# Nanobody design against a pentapeptide repeat protein

An aspartate flanked by serine and cysteine side chains marks this mostly loop-built site on a pentapeptide repeat-containing protein from Erwiniaceae.

Target: MTQSLLDITLRDHKCWLRTQGKQGKRADFSFMKLEGASLCHADLRGAVLIGADLNDTDFSGADLRGAILTFASLKNACFADADLRQSNLQGANMTHAYLATALLDGADMKGMRTEGAKLPGKVVKREVCITVIGITLSKR

Starting nanobody: QVQLVESGGGLVRTGGSLRLSCAASGSISRDYMVKWYRQAPGLQREWIATIFRRGKASYASSVEGRFTGSRENEETVYLYLNNLEPEDTAVYYCEVIDFSGAETYWGQGTQVTVSS

Folding the sequences together gives this model.
Amino acid sequence: MTQSLLDITLRDHKCWLRTQGKQGKRADFSFMKLEGASLCHADLRGAVLIGADLNDTDFSGADLRGAILTFASLKNACFADADLRQSNLQGANMTHAYLATALLDGADMKGMRTEGAKLPGKVVKREVCITVIGITLSKR
Amino acid sequence: QVQLVESGGGLVRTGGSLRLSCAASGSISRDYMVKWYRQAPGLQREWIATIFRRGKASYASSVEGRFTGSRENEETVYLYLNNLEPEDTAVYYCEVIDFSGAETYWGQGTQVTVSS
């Protein structure tokens, strides 16, 4: 799939988001081969990517809130500054993925593979009165 | 700590060319991805290019075919801007994502101005 075709799909998806499903078309990349795609800074809220081949994909800065990535292959993918809050990552393969600066609050990570992945480090806020190196307790 | 410095900007006429560079002031691993952005006055920062960890490059539709990203050595990355138009006027930034690191690195930007 070319970058131009991705741009068209994302434009339709944005219309779908703005009209609450009345116009446009929800992005659905399920089971597609999208290795090495550039989806950086894309608005992918609620997009469906079930079982997609997204190895080596650039998701940096993407808004993936509520996206469905169940069983997606995301080996070596970059999620720098991506928003994955409330996403479904069940069974996703994140082997060697970069997630260090991603937001993951509320994501369903059951069965997600993370071998060699760079996961978020966290800083504990003072109001909790607990200092735990590299951990942020933003939900607590 | 790693600092990125962009350079190569300037004033050019429509149809002209520039070569931007992005150089690191410290050590980064060889396992990195480079991204190029631009920001025109009053507009949001726009992604324009990604040079992937394995050397493949991807471009925004607005610059595809005119801009070329390159990793010519371990310390310097280039963005070749060809056939420039006035709407390409912006501050250009590089970002490096070092996959072995906990942070991404940004440069301070270099100004490109394209006159009619």

That aspartate, target Asp58, meets binder Met33, Lys35, Thr50 and Phe52. Numbering is sequential along each chain, not by an antibody scheme. Each step makes substitutions in the template, the best binder so far. All structures and outcomes are computed predictions; none comes from an assay.

## Step 1

Phenylalanine 52 to tryptophan alters a CDR2 ring lying against target Asp58, and aspartate 98 to asparagine a CDR3 residue grazing target Tyr98. The predicted loss is large. No reliable pose emerges, perhaps because the bigger ring does not fit, and the template stays.

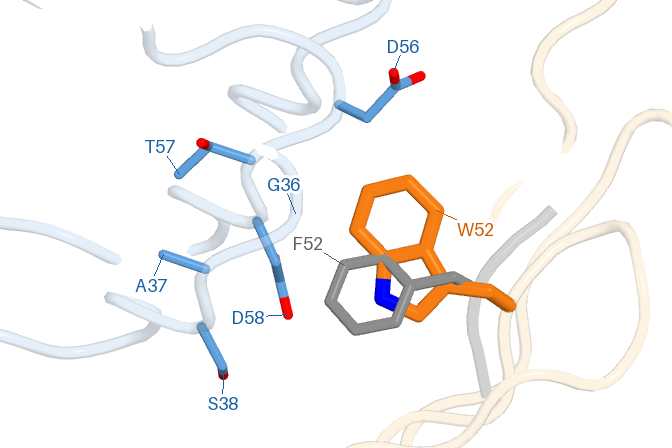
Phenylalanine 52 (gray) to tryptophan (orange), overlaid on the template's pose near target Asp56 and Asp58 (blue). Only one of the repeated predictions is pictured each time, with dashes for its possible hydrogen bonds; the discussion ignores those that don't recur across predictions.

## Step 2

CDR3 receives phenylalanine 99 to tyrosine and glutamate 103 to methionine. Phe99 rests on target Cys78 and Tyr98; Glu103 skims the latter. Predicted affinity is essentially unchanged, and neither is kept. Tyr99 leaves Cys78 while Met103's backbone hydrogen-bonds to Tyr98, changes that may offset each other.

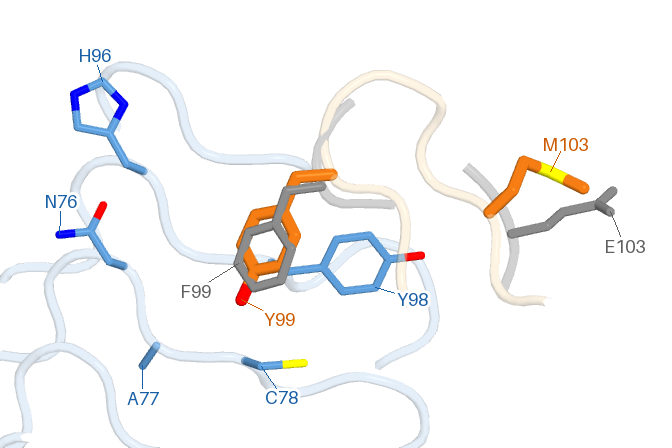
Phenylalanine 99 to tyrosine and glutamate 103 to methionine, near target Cys78 and Tyr98.

## Step 3

Arginine 54 to tyrosine replaces CDR2's salt-bridge partner for target Asp56, alongside aspartate 98 to glutamate near target Tyr98. Predicted affinity decreases sharply. The binder cannot be placed reliably, plausibly for want of the charge pair.

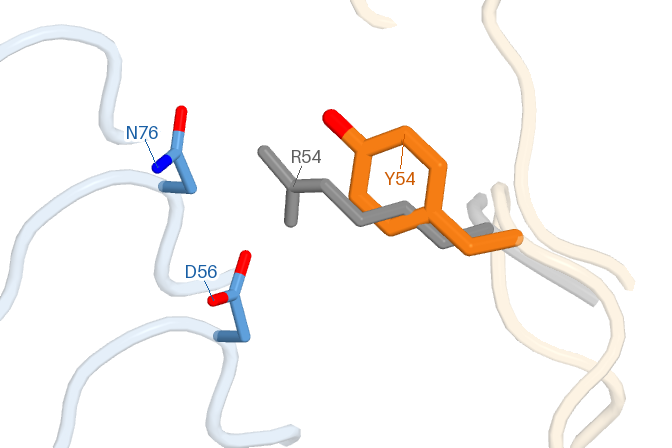
Arginine 54 to tyrosine, overlaid on the template's pose near target Asp56 and Asn76.

## Step 4

Phenylalanine 52 to asparagine replaces the ring on target Asp58. Alanine 102 to valine enlarges a CDR3 residue brushing target Tyr98, Ala100, Thr101 and Lys118. The predicted gain is large, and both enter the template.

In a shifted pose, Asn52 hydrogen-bonds to target Asp56's backbone, Val102 lies against target Thr101 and Val123, and binder Glu95 no longer sits near the like-charged target Asp81. A small amide suits exposed backbone and valine adds nonpolar surface, so either may contribute.

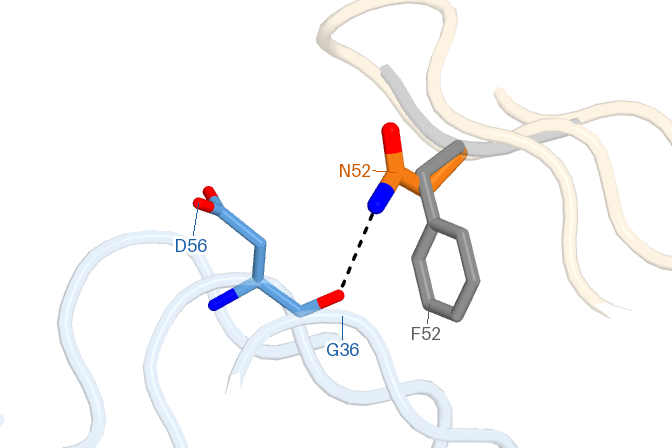
Phenylalanine 52 to asparagine near target Gly36 and Asp56, with the old binder overlaid on the new pose.

## Step 5

Serine 58 to aspartate changes a CDR2 residue skimming target Gly36 through Ser38. Glycine 101 to serine changes a CDR3 residue whose backbone hydrogen-bonds to target Tyr98. The modelled interface deteriorates greatly. The new aspartate bonds to target Gln3 and Ser38, but the pose moves and binder positions 52, 100 and 101 lose their hydrogen bonds, probably a poor exchange.

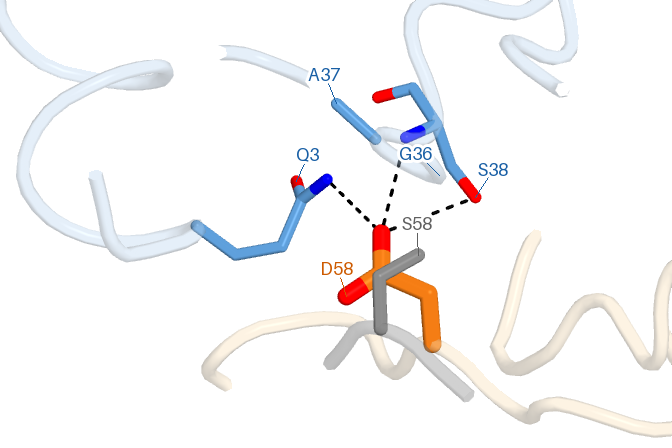
Serine 58 to aspartate, with target Gln3 and Ser38.

## Step 6

CDR2 takes arginine 53 to asparagine and tyrosine 59 to histidine. Arg53 lies along target Asn76 and hydrogen-bonds to target His96's backbone; Tyr59 grazes target Gln3. A large predicted loss follows. Asn53 bonds to Asn76 but seems too short to reach His96, and the repositioned binder loses its Asn52 bond.

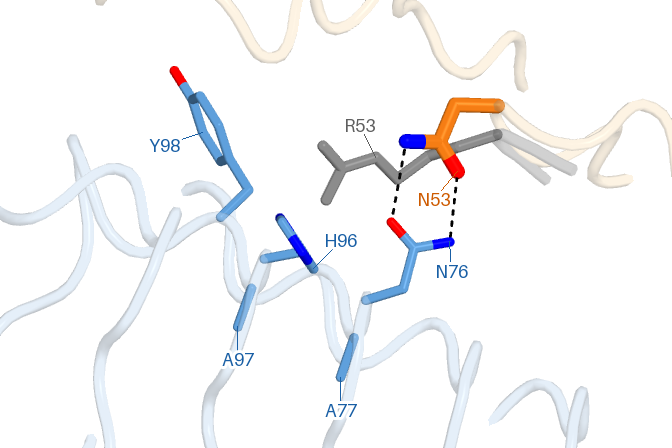
Arginine 53 to asparagine, with target Asn76 and His96.

## Step 7

Arginine 53 to lysine and tyrosine 59 to proline revisit those contacts with target Asn76, His96 and Gln3. Predicted affinity decreases steeply. Lys53 engages Asn76 without reaching His96, and binder Trp47, Asn52 and Ser61 lose contacts as the pose shifts. Charge alone may not replace arginine's branched tip, though proline could also distort the backbone.

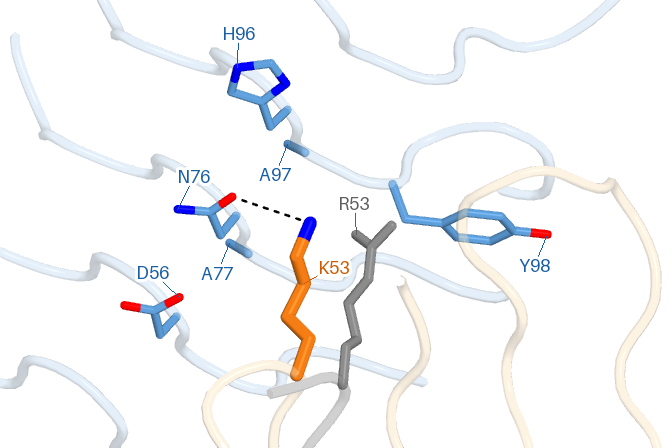
Arginine 53 to lysine, with target Asn76 and His96.

## Step 8

In CDR3, phenylalanine 99 to methionine replaces the ring on target Cys78 and Tyr98, while serine 100 to aspartate alters a residue whose backbone bonds to target Lys118. The modelled interface improves, and both are carried forward. These contacts persist in an adjusted pose. Flexible methionine may fit more easily, or aspartate may complement the lysine's charge, although no salt bridge appears.

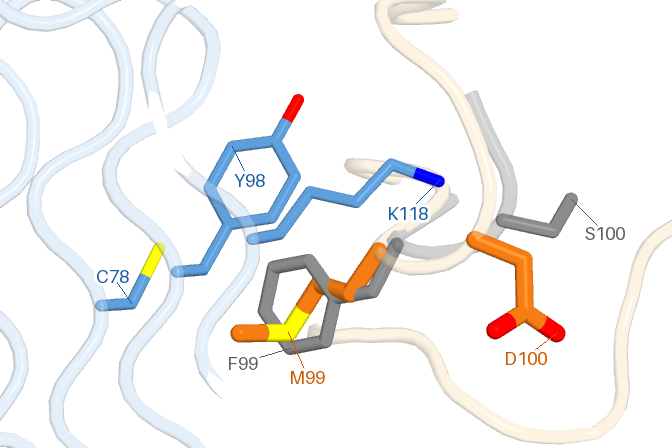
Phenylalanine 99 to methionine and serine 100 to aspartate, with target Cys78, Tyr98 and Lys118.

## Step 9

Arginine 53 to glutamine accompanies methionine 99 to tryptophan. Arg53 now bonds to the backbones of target Asn76 and His96; Met99 covers target Cys78 and Tyr98. The result is a large predicted loss. Trp99 keeps that packing and bonds to His96's backbone, but Gln53 only brushes Asn76, and binder Asn52 and Lys56 lose their bonds. CDR2 seems to be unseated.

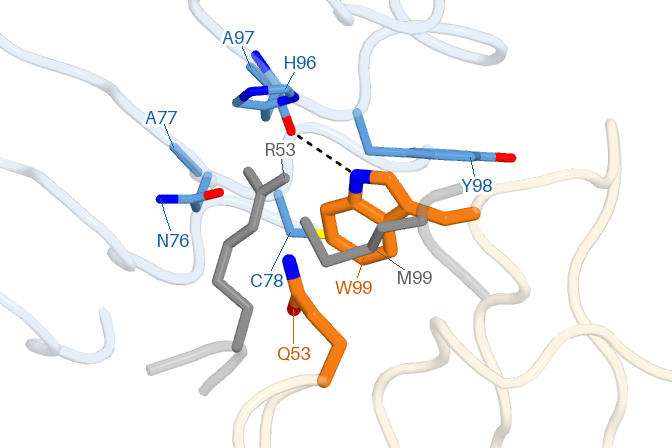
Methionine 99 to tryptophan and arginine 53 to glutamine, with target Asn76, Cys78 and His96.

## Step 10

Arginine 53 to leucine and arginine 54 to serine replace the side chains bonded to target Asn76, His96 and Asp56. Predicted affinity decreases greatly. No dependable pose results, probably because leucine's side chain cannot hydrogen-bond and serine cannot form a salt bridge.

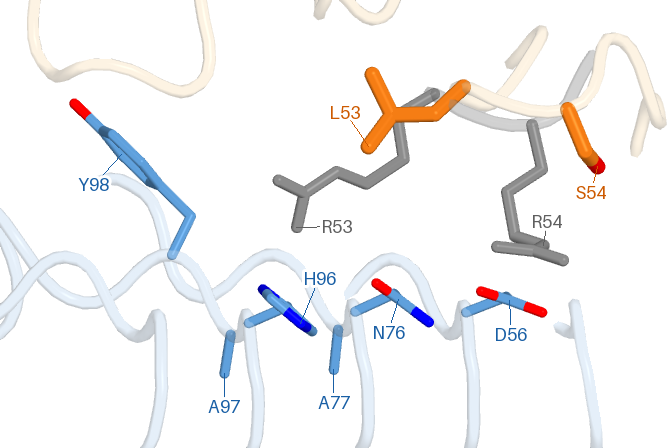
Arginine 53 to leucine and arginine 54 to serine, overlaid on the template's pose near target Asp56, Asn76 and His96.

## Step 11

Asparagine 52 to valine replaces the amide bonded to target Asp56's backbone; threonine 104 to tyrosine changes a CDR3 residue without a stable contact. The predicted loss is severe, leaving the pose uncertain. Valine's inability to make that bond is one explanation, and tyrosine's bulk another.

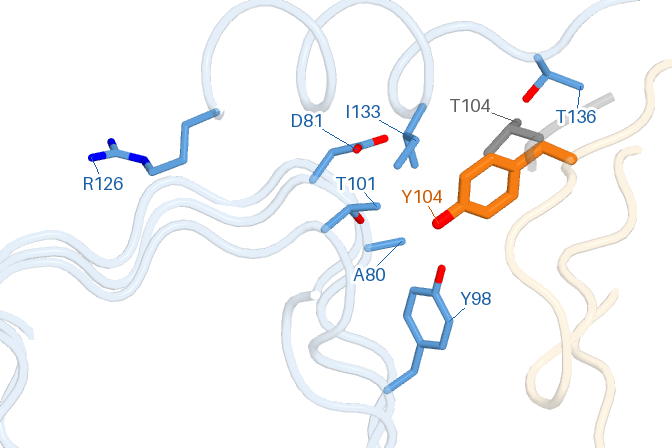
Threonine 104 to tyrosine, with target Asp81, Tyr98 and Arg126.

## Step 12

Glycine 101 to asparagine and valine 102 to leucine alter residues contacting target Tyr98 and Thr101, respectively. The modelled interface deteriorates. Asn101 makes no lasting contact, and Leu102 moves onto Tyr98 as the pose shifts. Together with step 5, this suggests the loop prefers glycine's backbone freedom.

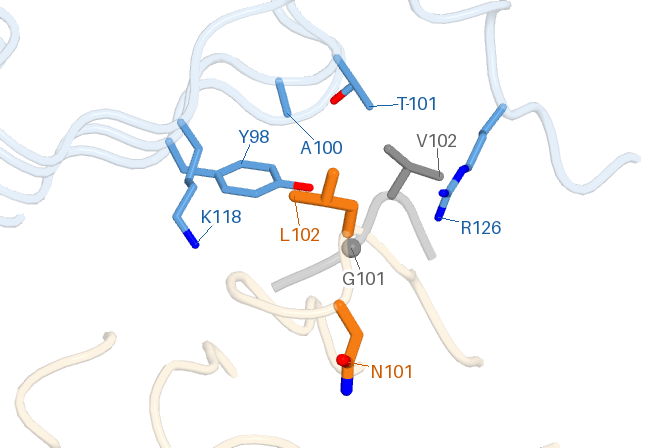
Glycine 101 to asparagine and valine 102 to leucine, with target Tyr98 and Thr101.

## Step 13

Valine 34 to alanine trims a CDR1 residue with no stable target contact. Glutamate 103 to lysine reverses a charge lying against target Arg126. Predicted affinity increases, and both join the template. The pose shifts: Lys103 grazes target Tyr98 and binder Ile97 settles against it, while Gly101 loses its bond and Val102 leaves target Thr101. These contacts do not explain the gain.

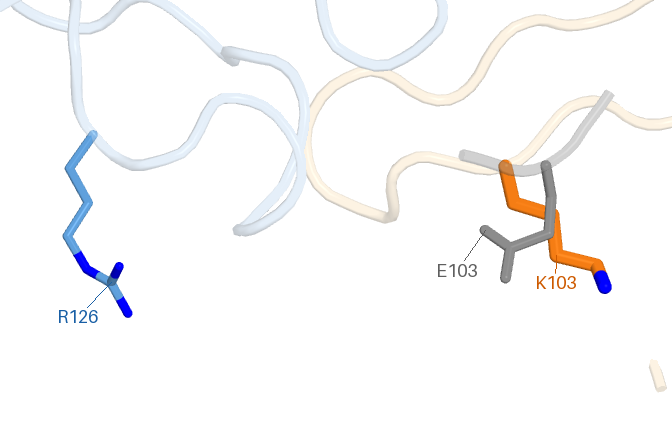
Glutamate 103 to lysine, with target Arg126.

## Step 14

Serine 58 to asparagine and aspartate 98 to glutamate enlarge residues that lightly touch the target, the first at Gly36 and Ser38, the second at Tyr98. The outcome is a predicted loss. Asn58 bonds to Gly36's backbone and leans on Ser38, Glu98 stays peripheral, and binder Gly101 regains its bond, so the contacts offer no clear cause.

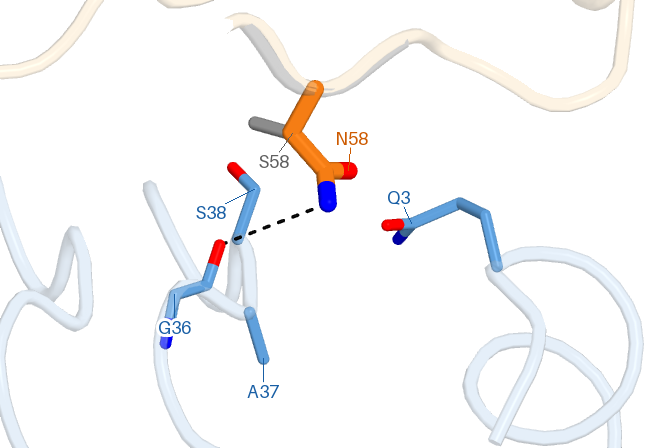
Serine 58 to asparagine near target Gly36 and Ser38, with the old binder overlaid on the new pose.

## Step 15

Lysine 35 to tyrosine comes with tyrosine 59 to histidine, near target Gln3. From CDR1, Lys35 salt-bridges target Asp58, hydrogen-bonds to target Ser60 and rests on target Cys40. The modelled interface deteriorates sharply. Tyr35 hydrogen-bonds to both Asp58 and Ser60, and His59 remains marginal. Neutral bonds apparently cannot replace the charge pair, though His59 also features in step 6's loss.

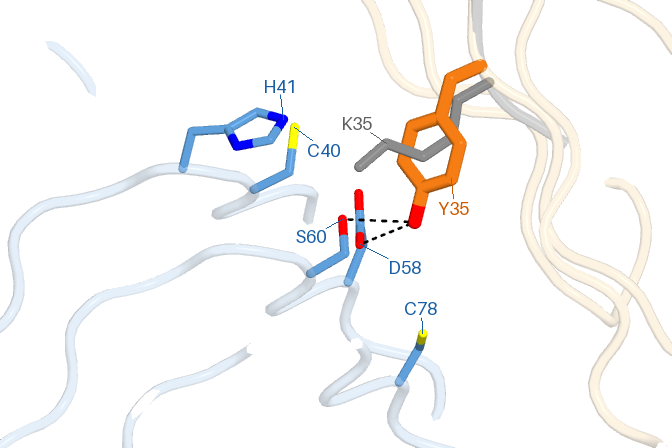
Lysine 35 to tyrosine, with target Cys40, Asp58 and Ser60.

## Step 16

Methionine 33 to isoleucine changes a CDR1 residue spanning target Asp58 and Cys78, and arginine 54 to lysine changes target Asp56's partner. Predicted affinity decreases. Lys54 preserves the salt bridge, but Ile33 reaches only Cys78 and binder Asn52 loses its bond. The retained charge may explain why this loss is milder than those in steps 3 and 10.

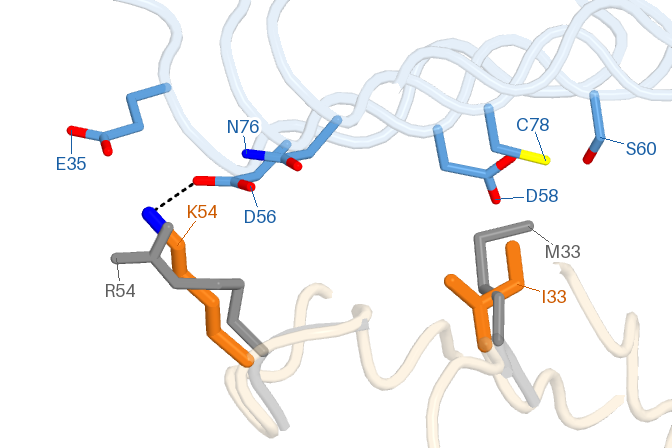
Arginine 54 to lysine and methionine 33 to isoleucine, with target Asp56, Asp58 and Cys78.

## Step 17

Lysine 35 to isoleucine replaces target Asp58's charged partner, and isoleucine 97 to tyrosine enlarges a CDR3 residue against target Ala80 and Tyr98. There is a large predicted loss, with no trustworthy pose. The missing salt bridge is a likely cause, as in step 15, though Tyr97 may also crowd the surface.

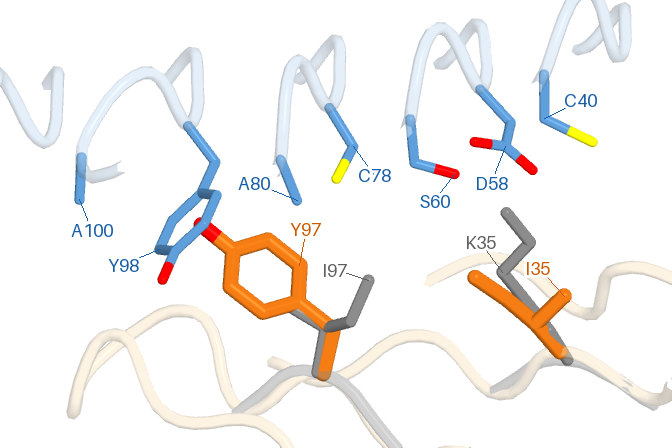
Isoleucine 97 to tyrosine and lysine 35 to isoleucine, overlaid on the template's pose near target Asp58, Ala80 and Tyr98.

## What the target wants

The best design combines steps 4, 8 and 13, giving a large predicted gain over the start and a confidently modelled interface.

Final nanobody: QVQLVESGGGLVRTGGSLRLSCAASGSISRDYMAKWYRQAPGLQREWIATINRRGKASYASSVEGRFTGSRENEETVYLYLNNLEPEDTAVYYCEVIDMDGVKTYWGQGTQVTVSS

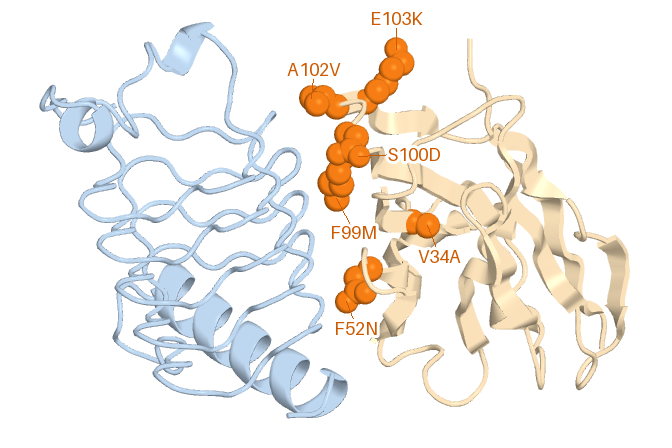
The final complex, with the target pale blue, the binder pale orange and side chains that differ from the start as orange spheres.

Substitutions come in pairs, so single-position preferences are inferences. The predictions favor positive binder residues facing the target's aspartates: Lys35 at Asp58 and Arg54 at Asp56. They also favor side chains that hydrogen-bond to exposed target backbone, a compact Asn52 and a long Arg53.

Around this polar core, the favored binder lays nonpolar Met33, Ile97, Met99 and Val102 over the target patch of Cys78, Ala80 and Tyr98, and carries Ala34, Asp100 and Lys103 for less clear reasons. Binder Tyr37, Trp47 and Thr50 meet target His41, Cys40 and Asp58, respectively, but alternatives there are untested.

The predictions disfavor removing either salt bridge, replacing Arg53, putting tryptophan or valine at position 52, and enlarging binder Ser58 or Gly101. Changes to binder Tyr59 and Asp98 appear only in predicted losses. New hydrogen bonds at the rim seem to be worth little when the central ones are lost.